# Designing a nanobody against a HicB family antitoxin

The target is a toxin-antitoxin system HicB family antitoxin from Actinomycetes.

Target sequence: MSKAVGTPRLADRFSYSVSYSTDDGSFVATVAEFPSLSWIAEERRAAEDGLVAVVEEVLLDMEHSGESVPQPFGERVFSGKFNLRLPTSLHRELALRAEREHQSLNTVVVSLLSRRT

Starting nanobody, numbered sequentially along the chain: QVQLVESGGGSVQAGGSLRLSCAASGRTFSKLIMAWFRQAPGKERENVAVIAGRTGYEYYAESVKGRFTISRDNAKNTVYLQMNSLKPEDTAVYYCAAIDLGALRISFKDGTDYWGQGTQVTVSS

Backbone model:
Amino acid sequence: MSKAVGTPRLADRFSYSVSYSTDDGSFVATVAEFPSLSWIAEERRAAEDGLVAVVEEVLLDMEHSGESVPQPFGERVFSGKFNLRLPTSLHRELALRAEREHQSLNTVVVSLLSRRT
Amino acid sequence: QVQLVESGGGSVQAGGSLRLSCAASGRTFSKLIMAWFRQAPGKERENVAVIAGRTGYEYYAESVKGRFTISRDNAKNTVYLQMNSLKPEDTAVYYCAAIDLGALRISFKDGTDYWGQGTQVTVSS
């Protein structure tokens, strides 16, 4: 019903998850950008709303202290390039596979990672 | 360090009211998330209510919604729990608790930083 609302608050733009914990008999909210934070409540919406409120408090404290706030994962730009260092035995295995399959090392690595993610 | 001192506990008849107070000292009060917990004999300690420092967010356990109200007075460094329509099931030791947001902490279940000594509330039928 909030069609007139502008850009969501920063706290609303982070990657929240809510799951039910059988051990606790409660809903547990977490947020990827702040791995040490969680919130527990008897209802799913209350767990999420509580965590959003905690994140808002943390953001205000970080701004007051001059700390950099994390960028929401959904807003990050990823080039697709990074440096990878491997054990020498794994490097050899991948190189042998690449030779056998007539593909670049990069292509073999991407293919294998795509099957597991 | 933060020190928390509860007051206002006592005995009341069912249907009555009590107001608990928790005075905080040491750290900047406005940065603390404040909470009330209670522990009845033979039971685990449970969260009753929470109030955030700056956003004003409030949370209540389902068993107390509509009957209890948490509030804070930042000028007096004090958090309150107004308990109305008290039932015998509300009988417990009530604890004030705080999380200091400056260090980024786990939820109240696992990471409450500071606790008061507790104040007894007894509700008779």
């Amino acid at each position: 019903m909030s069609k007139a609302v502008g850009t969501p608050r920063l706290a609303d733009r982070f990657s929240y998850s809510v799951s039910y914990s059988t051990d606790d008999g409660s809903f547990v909210a977490t947020v990827a950008e702040f791995p040490s934070l969680s919130w527990i409540a008897e209802e799913r919406r209350a767990a999420e709303d509580g965590l959003v409120a905690v994140v808002e408090e943390v953001l205000l404290d970080m701004e007051h202290s001059g700390e950099s706030v994390p960028q929401p994962f959904g807003e990050r730009v990823f080039s697709g390039k990074f440096n990878l260092r491997l054990p020498t035995s794994l490097h050899r295995e991948l190189a042998l596979r690449a030779e056998r399959e007539h593909q670049s090392l990069n292509t073999v690595v991407v293919s294998l990672l795509s099957r597991r993610t | 360090q933060v020190q928390l001192v509860e007051s206002g506990g006592g005995s009341v008849q069912a249907g009555g009211s009590l107001r608990l107070s928790c005075a905080a000292s040491g750290r900047t009060f406005s940065k603390l998330i404040m909470a009330w917990f209670r522990q009845a004999p033979g039971k685990e300690r449970e969260n009753v209510a929470v109030i955030a420092g700056r956003t004003g967010y409030e949370y209540y356990a389902e068993s107390v919604k509509g009957r209890f109200t948490i509030s804070r007075d930042n000028a007096k460094n004090t958090v309150y729990l107004q308990m109305n329509s008290l039932k015998p099931e509300d009988t417990a030791v009530y604890y004030c608790a705080a999380i200091d947001l400056g260090a980024l902490r786990i939820s109240f279940k696992d990471g409450t930083d500071y606790w008061g000594q507790g104040t007894q509330v007894t509700v008779s039928s």

However plausible they seem, all structures and binding effects here are computed, not measured.

## 1. Mutant G53Q+Y57H+L104Y

Q: The starting binder cannot be placed reliably on the target, so its Gly53 and Tyr57 (CDR2) and Leu104 (CDR3) have no known partners. Suppose G53Q+Y57H+L104Y were introduced. What would happen to binding?

A: It is predicted to weaken. The placement stays uncertain, so contacts offer no explanation. The start remains the working design.

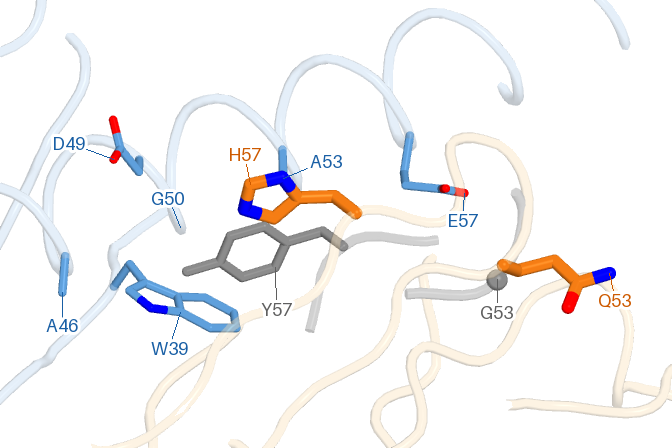
Y57H and G53Q near target Trp39, Ala53 and Glu57, with old side chains gray, new ones orange and target residues blue. Throughout, dashed lines are the polar contacts of just the one model drawn; the text goes by what most predictions agree on, which may be fewer bonds.

## 2. Mutant F108H

Q: Binder Phe108, in CDR3, also has no known partner. Is F108H predicted to strengthen or weaken binding?

A: Neither; predicted binding stays about the same. The more polar ring leaves the docking unresolved and is not kept.

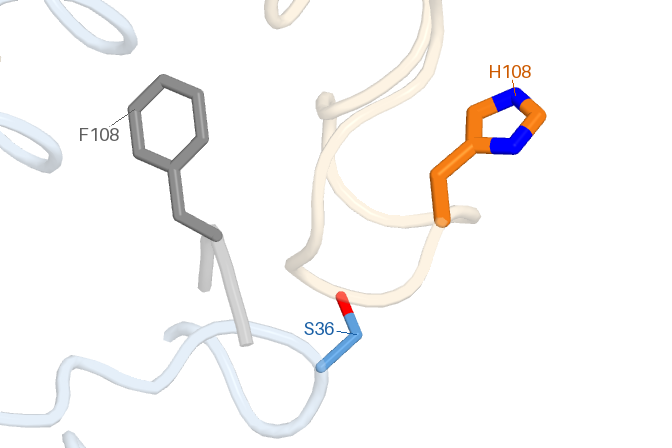
F108H near target Ser36, with the old binder overlaid on the new pose.

## 3. Mutant I33Y+R54K+Y59F

Q: The contacts of binder Ile33 (CDR1), Arg54 and Tyr59 (both CDR2) are still unknown. Can you tell whether I33Y+R54K+Y59F improves or worsens binding?

A: It worsens predicted binding and is dropped. Without a trustworthy complex, no single mutation can be blamed.

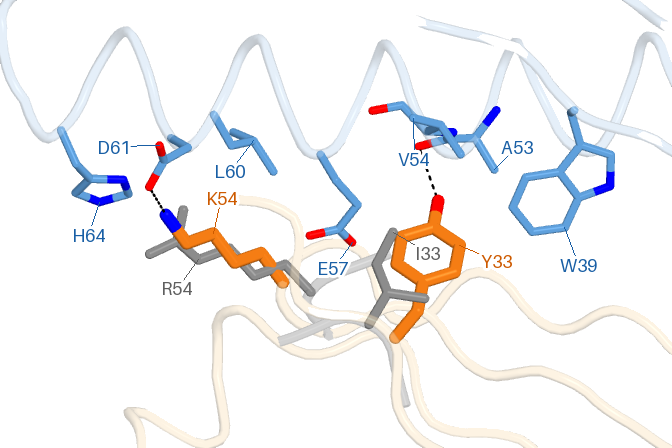
R54K and I33Y near target Trp39, Val54, Glu57 and Asp61.

## 4. Mutant A52L

Q: Binder Ala52 is a small CDR2 residue with no assigned contacts. Does A52L help or hurt?

A: It helps in the prediction, and a definite binding position emerges. Leu52 rests against Ala53, Val54 and Glu57 on a target helix. The longer hydrophobic side chain probably anchors the loop on a patch that alanine covers poorly. This becomes the working design.

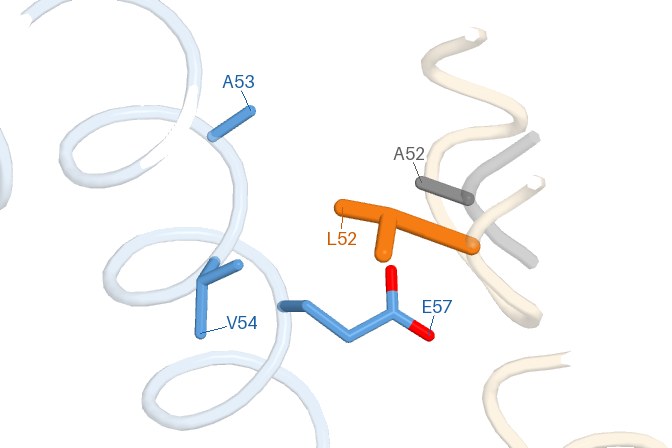
A52L with target Ala53, Val54 and Glu57.

## 5. Mutant T55Y

Q: Binder Thr55, in CDR2, lies against target Glu56 and hydrogen-bonds to Glu57 through both backbone and side chain. Is T55Y deleterious to binding?

A: Yes, severely so in the prediction, and the docking becomes uncertain again. Threonine's short reach probably suits the glutamate, whereas tyrosine holds its hydroxyl much farther out, on a bulky ring. Thr55 stays.

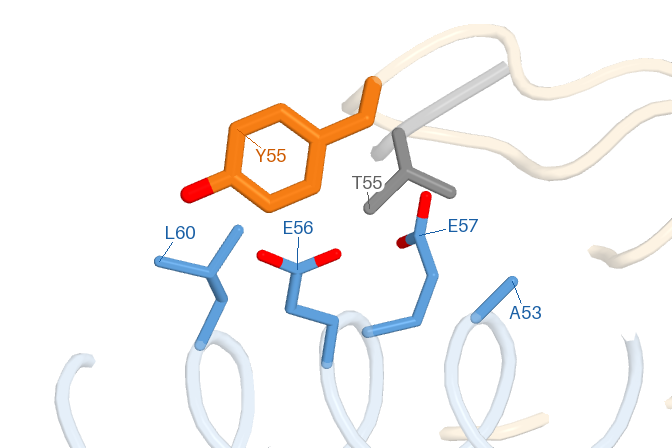
T55Y near target Ala53, Glu56, Glu57 and Leu60.

## 6. Mutant Y57P+L104G

Q: Binder Tyr57 covers target Gly50 and Ala53, while binder Leu104 only grazes target Ser36. What would happen if Y57P+L104G were introduced?

A: Predicted binding falls sharply, and the binder has no dependable placement. Losing the ring's packing is a plausible cause, but the two mutations cannot be separated. Both are discarded.

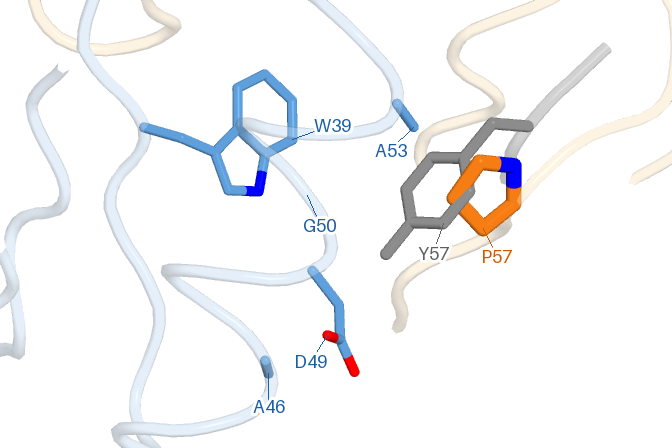
Y57P near target Trp39, Gly50 and Ala53.

## 7. Mutant G102R

Q: Binder Gly102, in CDR3, makes no lasting contact with the target. Is G102R predicted to strengthen or weaken binding?

A: It is predicted to strengthen it. Arg102 forms salt bridges with target Asp61 and Glu67, plus a backbone hydrogen bond to Ser36. A long, positive side chain seems well matched to this acidic pair. G102R joins the working design.

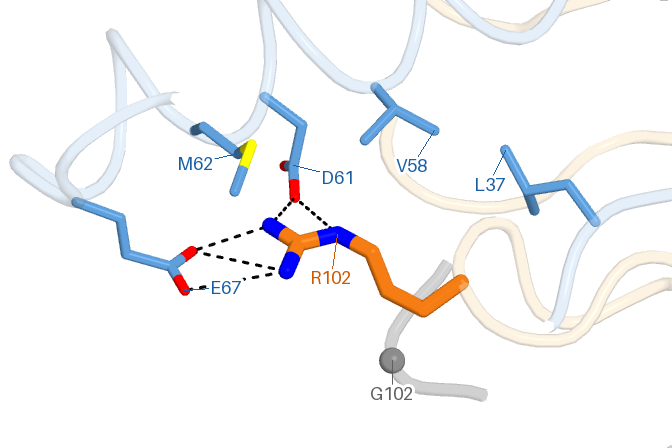
G102R with target Val58, Asp61 and Glu67, the old binder overlaid on the new pose.

## 8. Mutant G53D+R54D

Q: Binder Gly53 and Arg54 both make backbone hydrogen bonds to target Glu57. The arginine also lies along target Glu57, Leu60 and His64 and forms a salt bridge with Asp61. Does G53D+R54D improve or worsen binding?

A: It worsens modelled binding. The backbone bonds survive, but the arginine's packing and salt bridge vanish, and both aspartates sit near target Glu57. Charge repulsion probably adds to the loss. Neither is kept.

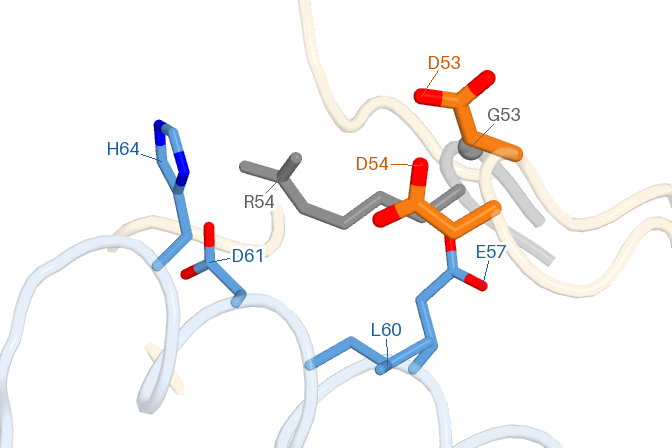
R54D and G53D with target Glu57, Leu60, Asp61 and His64.

## 9. Mutant R102Q

Q: Binder Arg102 pairs with target Asp61 and Glu67, and its backbone bonds to Ser36. Does R102Q help or hurt?

A: It is expected to hurt. Gln102 holds no stable contact. Binder Leu104 gains a backbone bond to target Ser36, but binder Leu101 leaves target Val58. Since both glycine and glutamine fare worse than arginine, positive charge and reach probably matter here. Arg102 stays.

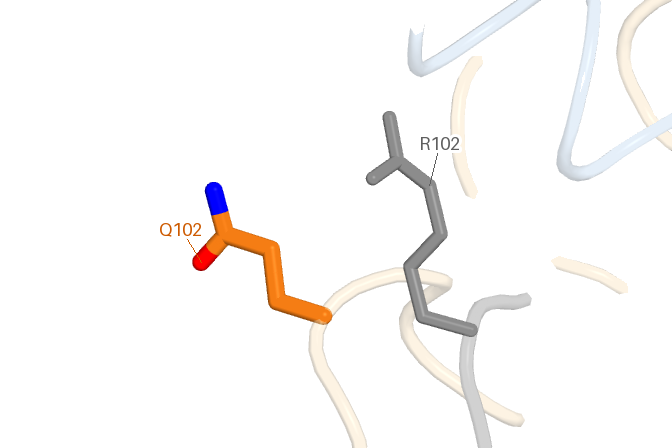
R102Q, with the old binder overlaid on the new pose and no target residue close enough to draw.

## 10. Mutant S30N

Q: Binder Ser30, in CDR1, just brushes target Glu57. Is S30N deleterious?

A: No, it is predicted to be neutral. Asn30 brushes the same residue, so exchanging small polar side chains at this edge seems to matter little. The working design is unchanged.

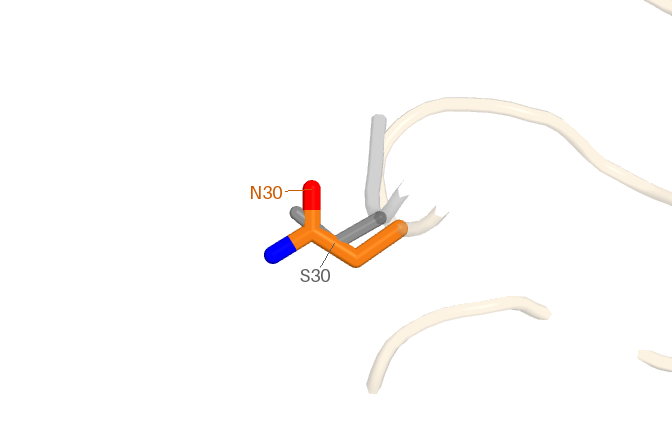
S30N, with no target residue close enough to draw.

## 11. Mutant L104Y

Q: Binder Leu104 now packs against target Trp39 and Val54 and shares a backbone-to-backbone hydrogen bond with Ser38. Suppose L104Y were introduced. What would follow?

A: Probably little change in predicted binding. Tyr104 gives up those contacts and only skims target Ser36 and Leu37. The contacts do not explain why this costs so little. Leucine is retained.

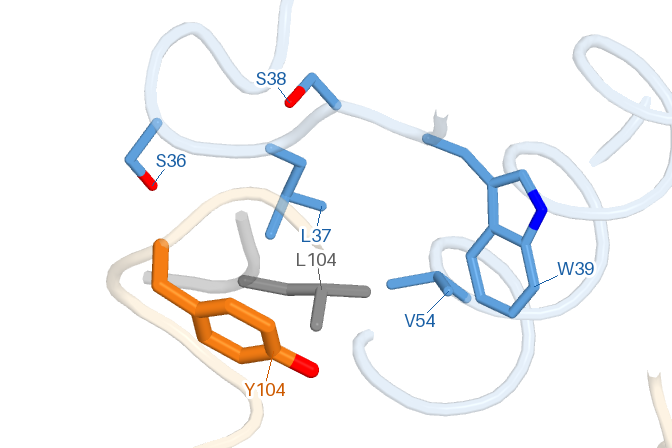
L104Y with target Ser36, Leu37, Ser38, Trp39 and Val54.

## 12. Mutant Y57L

Q: Binder Tyr57 still covers target Gly50 and Ala53. Is Y57L predicted to strengthen or weaken binding?

A: It is predicted to weaken it greatly. Leu57 hardly reaches target Ala53, and binder Thr55 and Tyr59 lose their packing on target Glu56 and Ala41, respectively. Glycine and alanine leave a flat patch on the helix, which a broad ring probably covers better than a branched chain. Tyr57 stays.

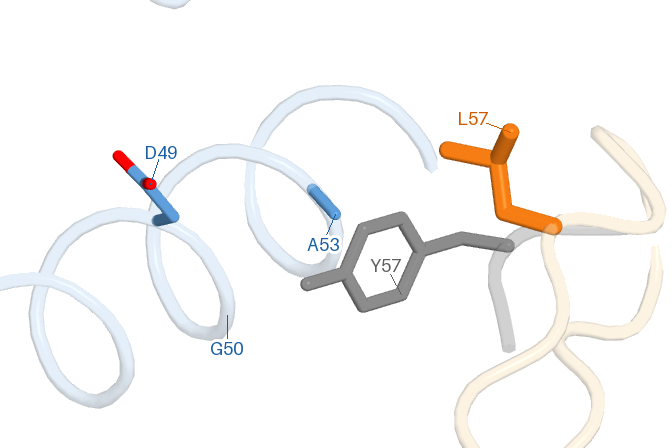
Y57L with target Asp49, Gly50 and Ala53.

## 13. Mutant I106F+F108H

Q: In CDR3, binder Ile106 leans on target Trp39, while binder Phe108 lightly touches target Asp24, Ser26 and Ile40. Can you tell whether I106F+F108H improves or worsens binding?

A: It improves predicted binding, and both mutations are carried forward. Phe106 keeps the Trp39 contact and pairs its backbone with those of target Ser38 and Ile40. His108 hydrogen-bonds to target Ser26 and the Ile40 backbone, and packs along Ile40, Ala41 and Glu42. Elsewhere, binder Tyr59 leaves target Ala41, and binder Glu62 moves away from the like-charged target Glu42.

CDR3 appears to gain by lining up along the target's strand. F108H alone was neutral, but in a binder with no settled placement, so the credit cannot be divided.

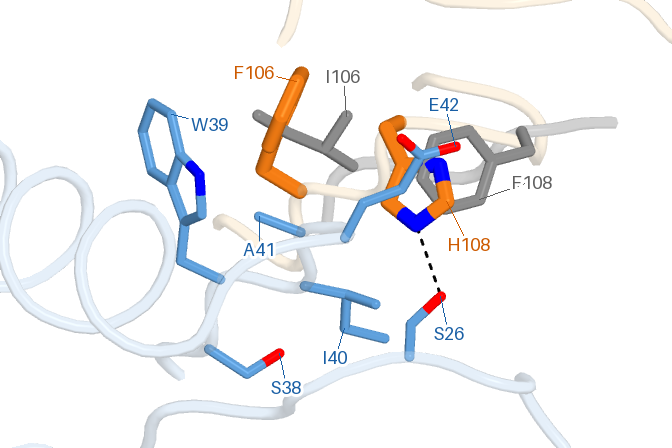
F108H and I106F with target Ser26, Ser38, Trp39 and Ile40, the old binder overlaid on the new pose.

## 14. Mutant G53P+L104A+S107G

Q: Binder Gly53 bonds through its backbone to target Glu57. In CDR3, Leu104 pairs with the target's Ser38 backbone and touches its Val54, while Ser107 rests on its Ile40. Does G53P+L104A+S107G help or hurt?

A: It helps, by prediction, and becomes the working design. Pro53 trades the hydrogen bond for packing against target Glu57, Ala104 keeps only the backbone pairing, and Gly107 scarcely meets target Ile40. Binder His108 swaps its bonds to target Ser26 and Ile40 for one to Ser38, and binder Arg102 loses its bond to target Ser36.

These contacts do not readily explain the gain. Proline may stiffen CDR2, or smaller residues may let CDR3 settle, but no mutation is isolated.

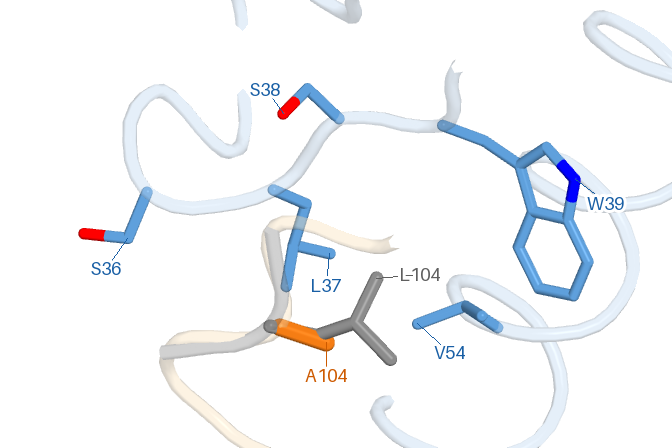
L104A with target Ser38, Trp39 and Val54.

## 15. Mutant F106V

Q: Binder Phe106 lies against target Trp39 and pairs with the Ser38 and Ile40 backbones. Is F106V deleterious?

A: No, it is predicted to be advantageous, and is kept. Val106 preserves all these contacts. Binder Ile33 now reaches target Val54, binder Val50 reaches target Trp39, and binder Arg102 regains target Ser36, although binder His108 loses its bond to target Ser38. Valine suits strand geometry, and its smaller size may let the surfaces close together.

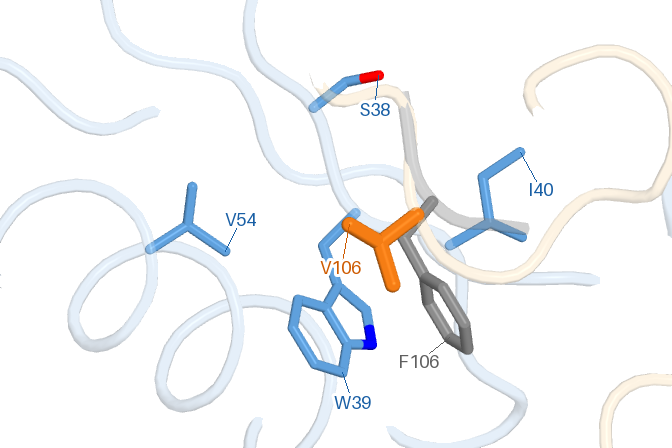
F106V with target Ser38, Trp39, Ile40 and Val54.

## 16. Mutant I33V

Q: Binder Ile33 now packs against target Val54. What would happen if I33V were introduced?

A: Predicted binding hardly changes. The shorter Val33 has no persistent partner, and binder Arg102 loses its backbone bond to target Ser36, suggesting that neither contact is essential. Ile33 is retained.

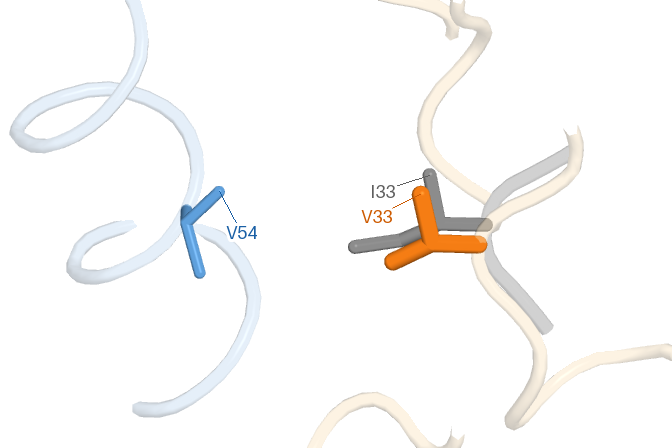
I33V with target Val54.

## 17. Mutant Y57F

Q: Binder Tyr57 continues to lie over target Gly50 and Ala53. Is Y57F predicted to strengthen or weaken binding?

A: Neither; predicted binding is about the same, and tyrosine stays. Phe57 covers the same patch. Given the large loss with leucine, the ring appears to matter and the hydroxyl to be dispensable.

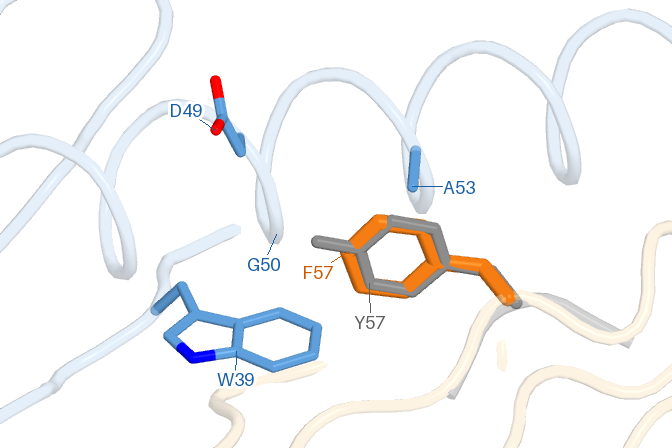
Y57F with target Trp39, Gly50 and Ala53.

## 18. Mutant R54E+R102N+V106Y

Q: Binder Arg54 hydrogen-bonds to target Glu57 and His64 and packs against Leu60 and His64. Binder Arg102 engages target Ser36, Asp61 and Glu67, and binder Val106 grips target Ser38, Trp39 and Ile40. Does R54E+R102N+V106Y improve or worsen binding?

A: It worsens predicted binding drastically and is discarded. Glu54 keeps target Glu57 and Leu60 but loses His64, while Asn102 and Tyr106 hold no stable contacts. Binder Ile33 also leaves target Val54, and new packing by binder Thr55 and Glu62 does not compensate. Losing two positive charges and the strand pairing probably contributes, in unknown shares.

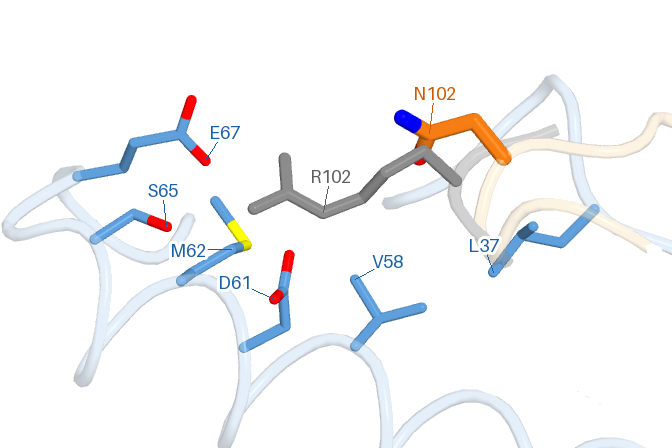
R102N with target Val58, Asp61 and Glu67.

## What the predictions favor against this target

The best design is mutant 15, which carries A52L+G53P+G102R+L104A+I106V+S107G+F108H relative to the start. It is predicted to bind far better, with a confidently modelled interface.

Final sequence: QVQLVESGGGSVQAGGSLRLSCAASGRTFSKLIMAWFRQAPGKERENVAVILPRTGYEYYAESVKGRFTISRDNAKNTVYLQMNSLKPEDTAVYYCAAIDLRAARVGHKDGTDYWGQGTQVTVSS

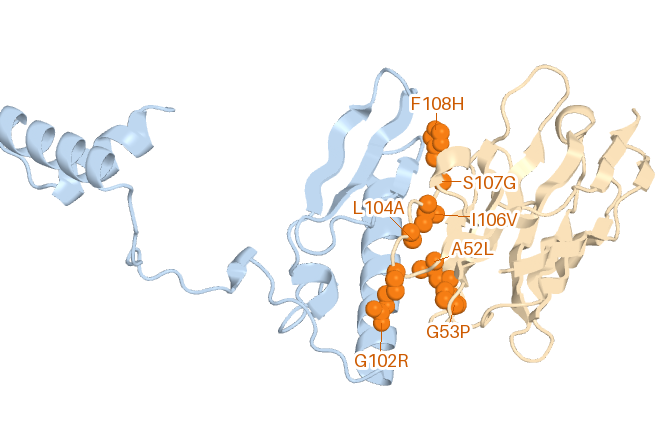
The whole final complex, with the target pale blue, the binder pale orange and side chains that differ from the start as orange spheres.

On the target's helix, the predictions favor a hydrophobic anchor, binder Leu52, against target Ala53 and Val54, and a tyrosine or phenylalanine at binder position 57 over target Gly50 and Ala53. Target Glu57 is a hub, receiving hydrogen bonds from binder Thr55 and the Arg54 backbone, and packing from binder Leu52, Pro53 and Leu101.

Toward the helix's acidic end, they favor positive charge. Binder Arg102 bridges target Asp61 and Glu67, binder Lys31 also pairs with Asp61, and binder Arg54 lies along target Leu60 and His64.

Along the target's strand, they favor backbone pairing with Ser38 and Ile40, supplied by binder Ala104 and Val106, with a compact hydrophobic side chain preferred at 106. Binder Val50, Tyr59 and Val106 surround target Trp39, and binder His108 rests on target Ile40.

They argue against tyrosine at binder position 55, losing the ring at 57, and giving up the arginine at 102. Acidic residues at 53 and 54 also look unfavorable, though they appear only in combined mutants. The conservative swaps at binder positions 30 and 33 make little predicted difference.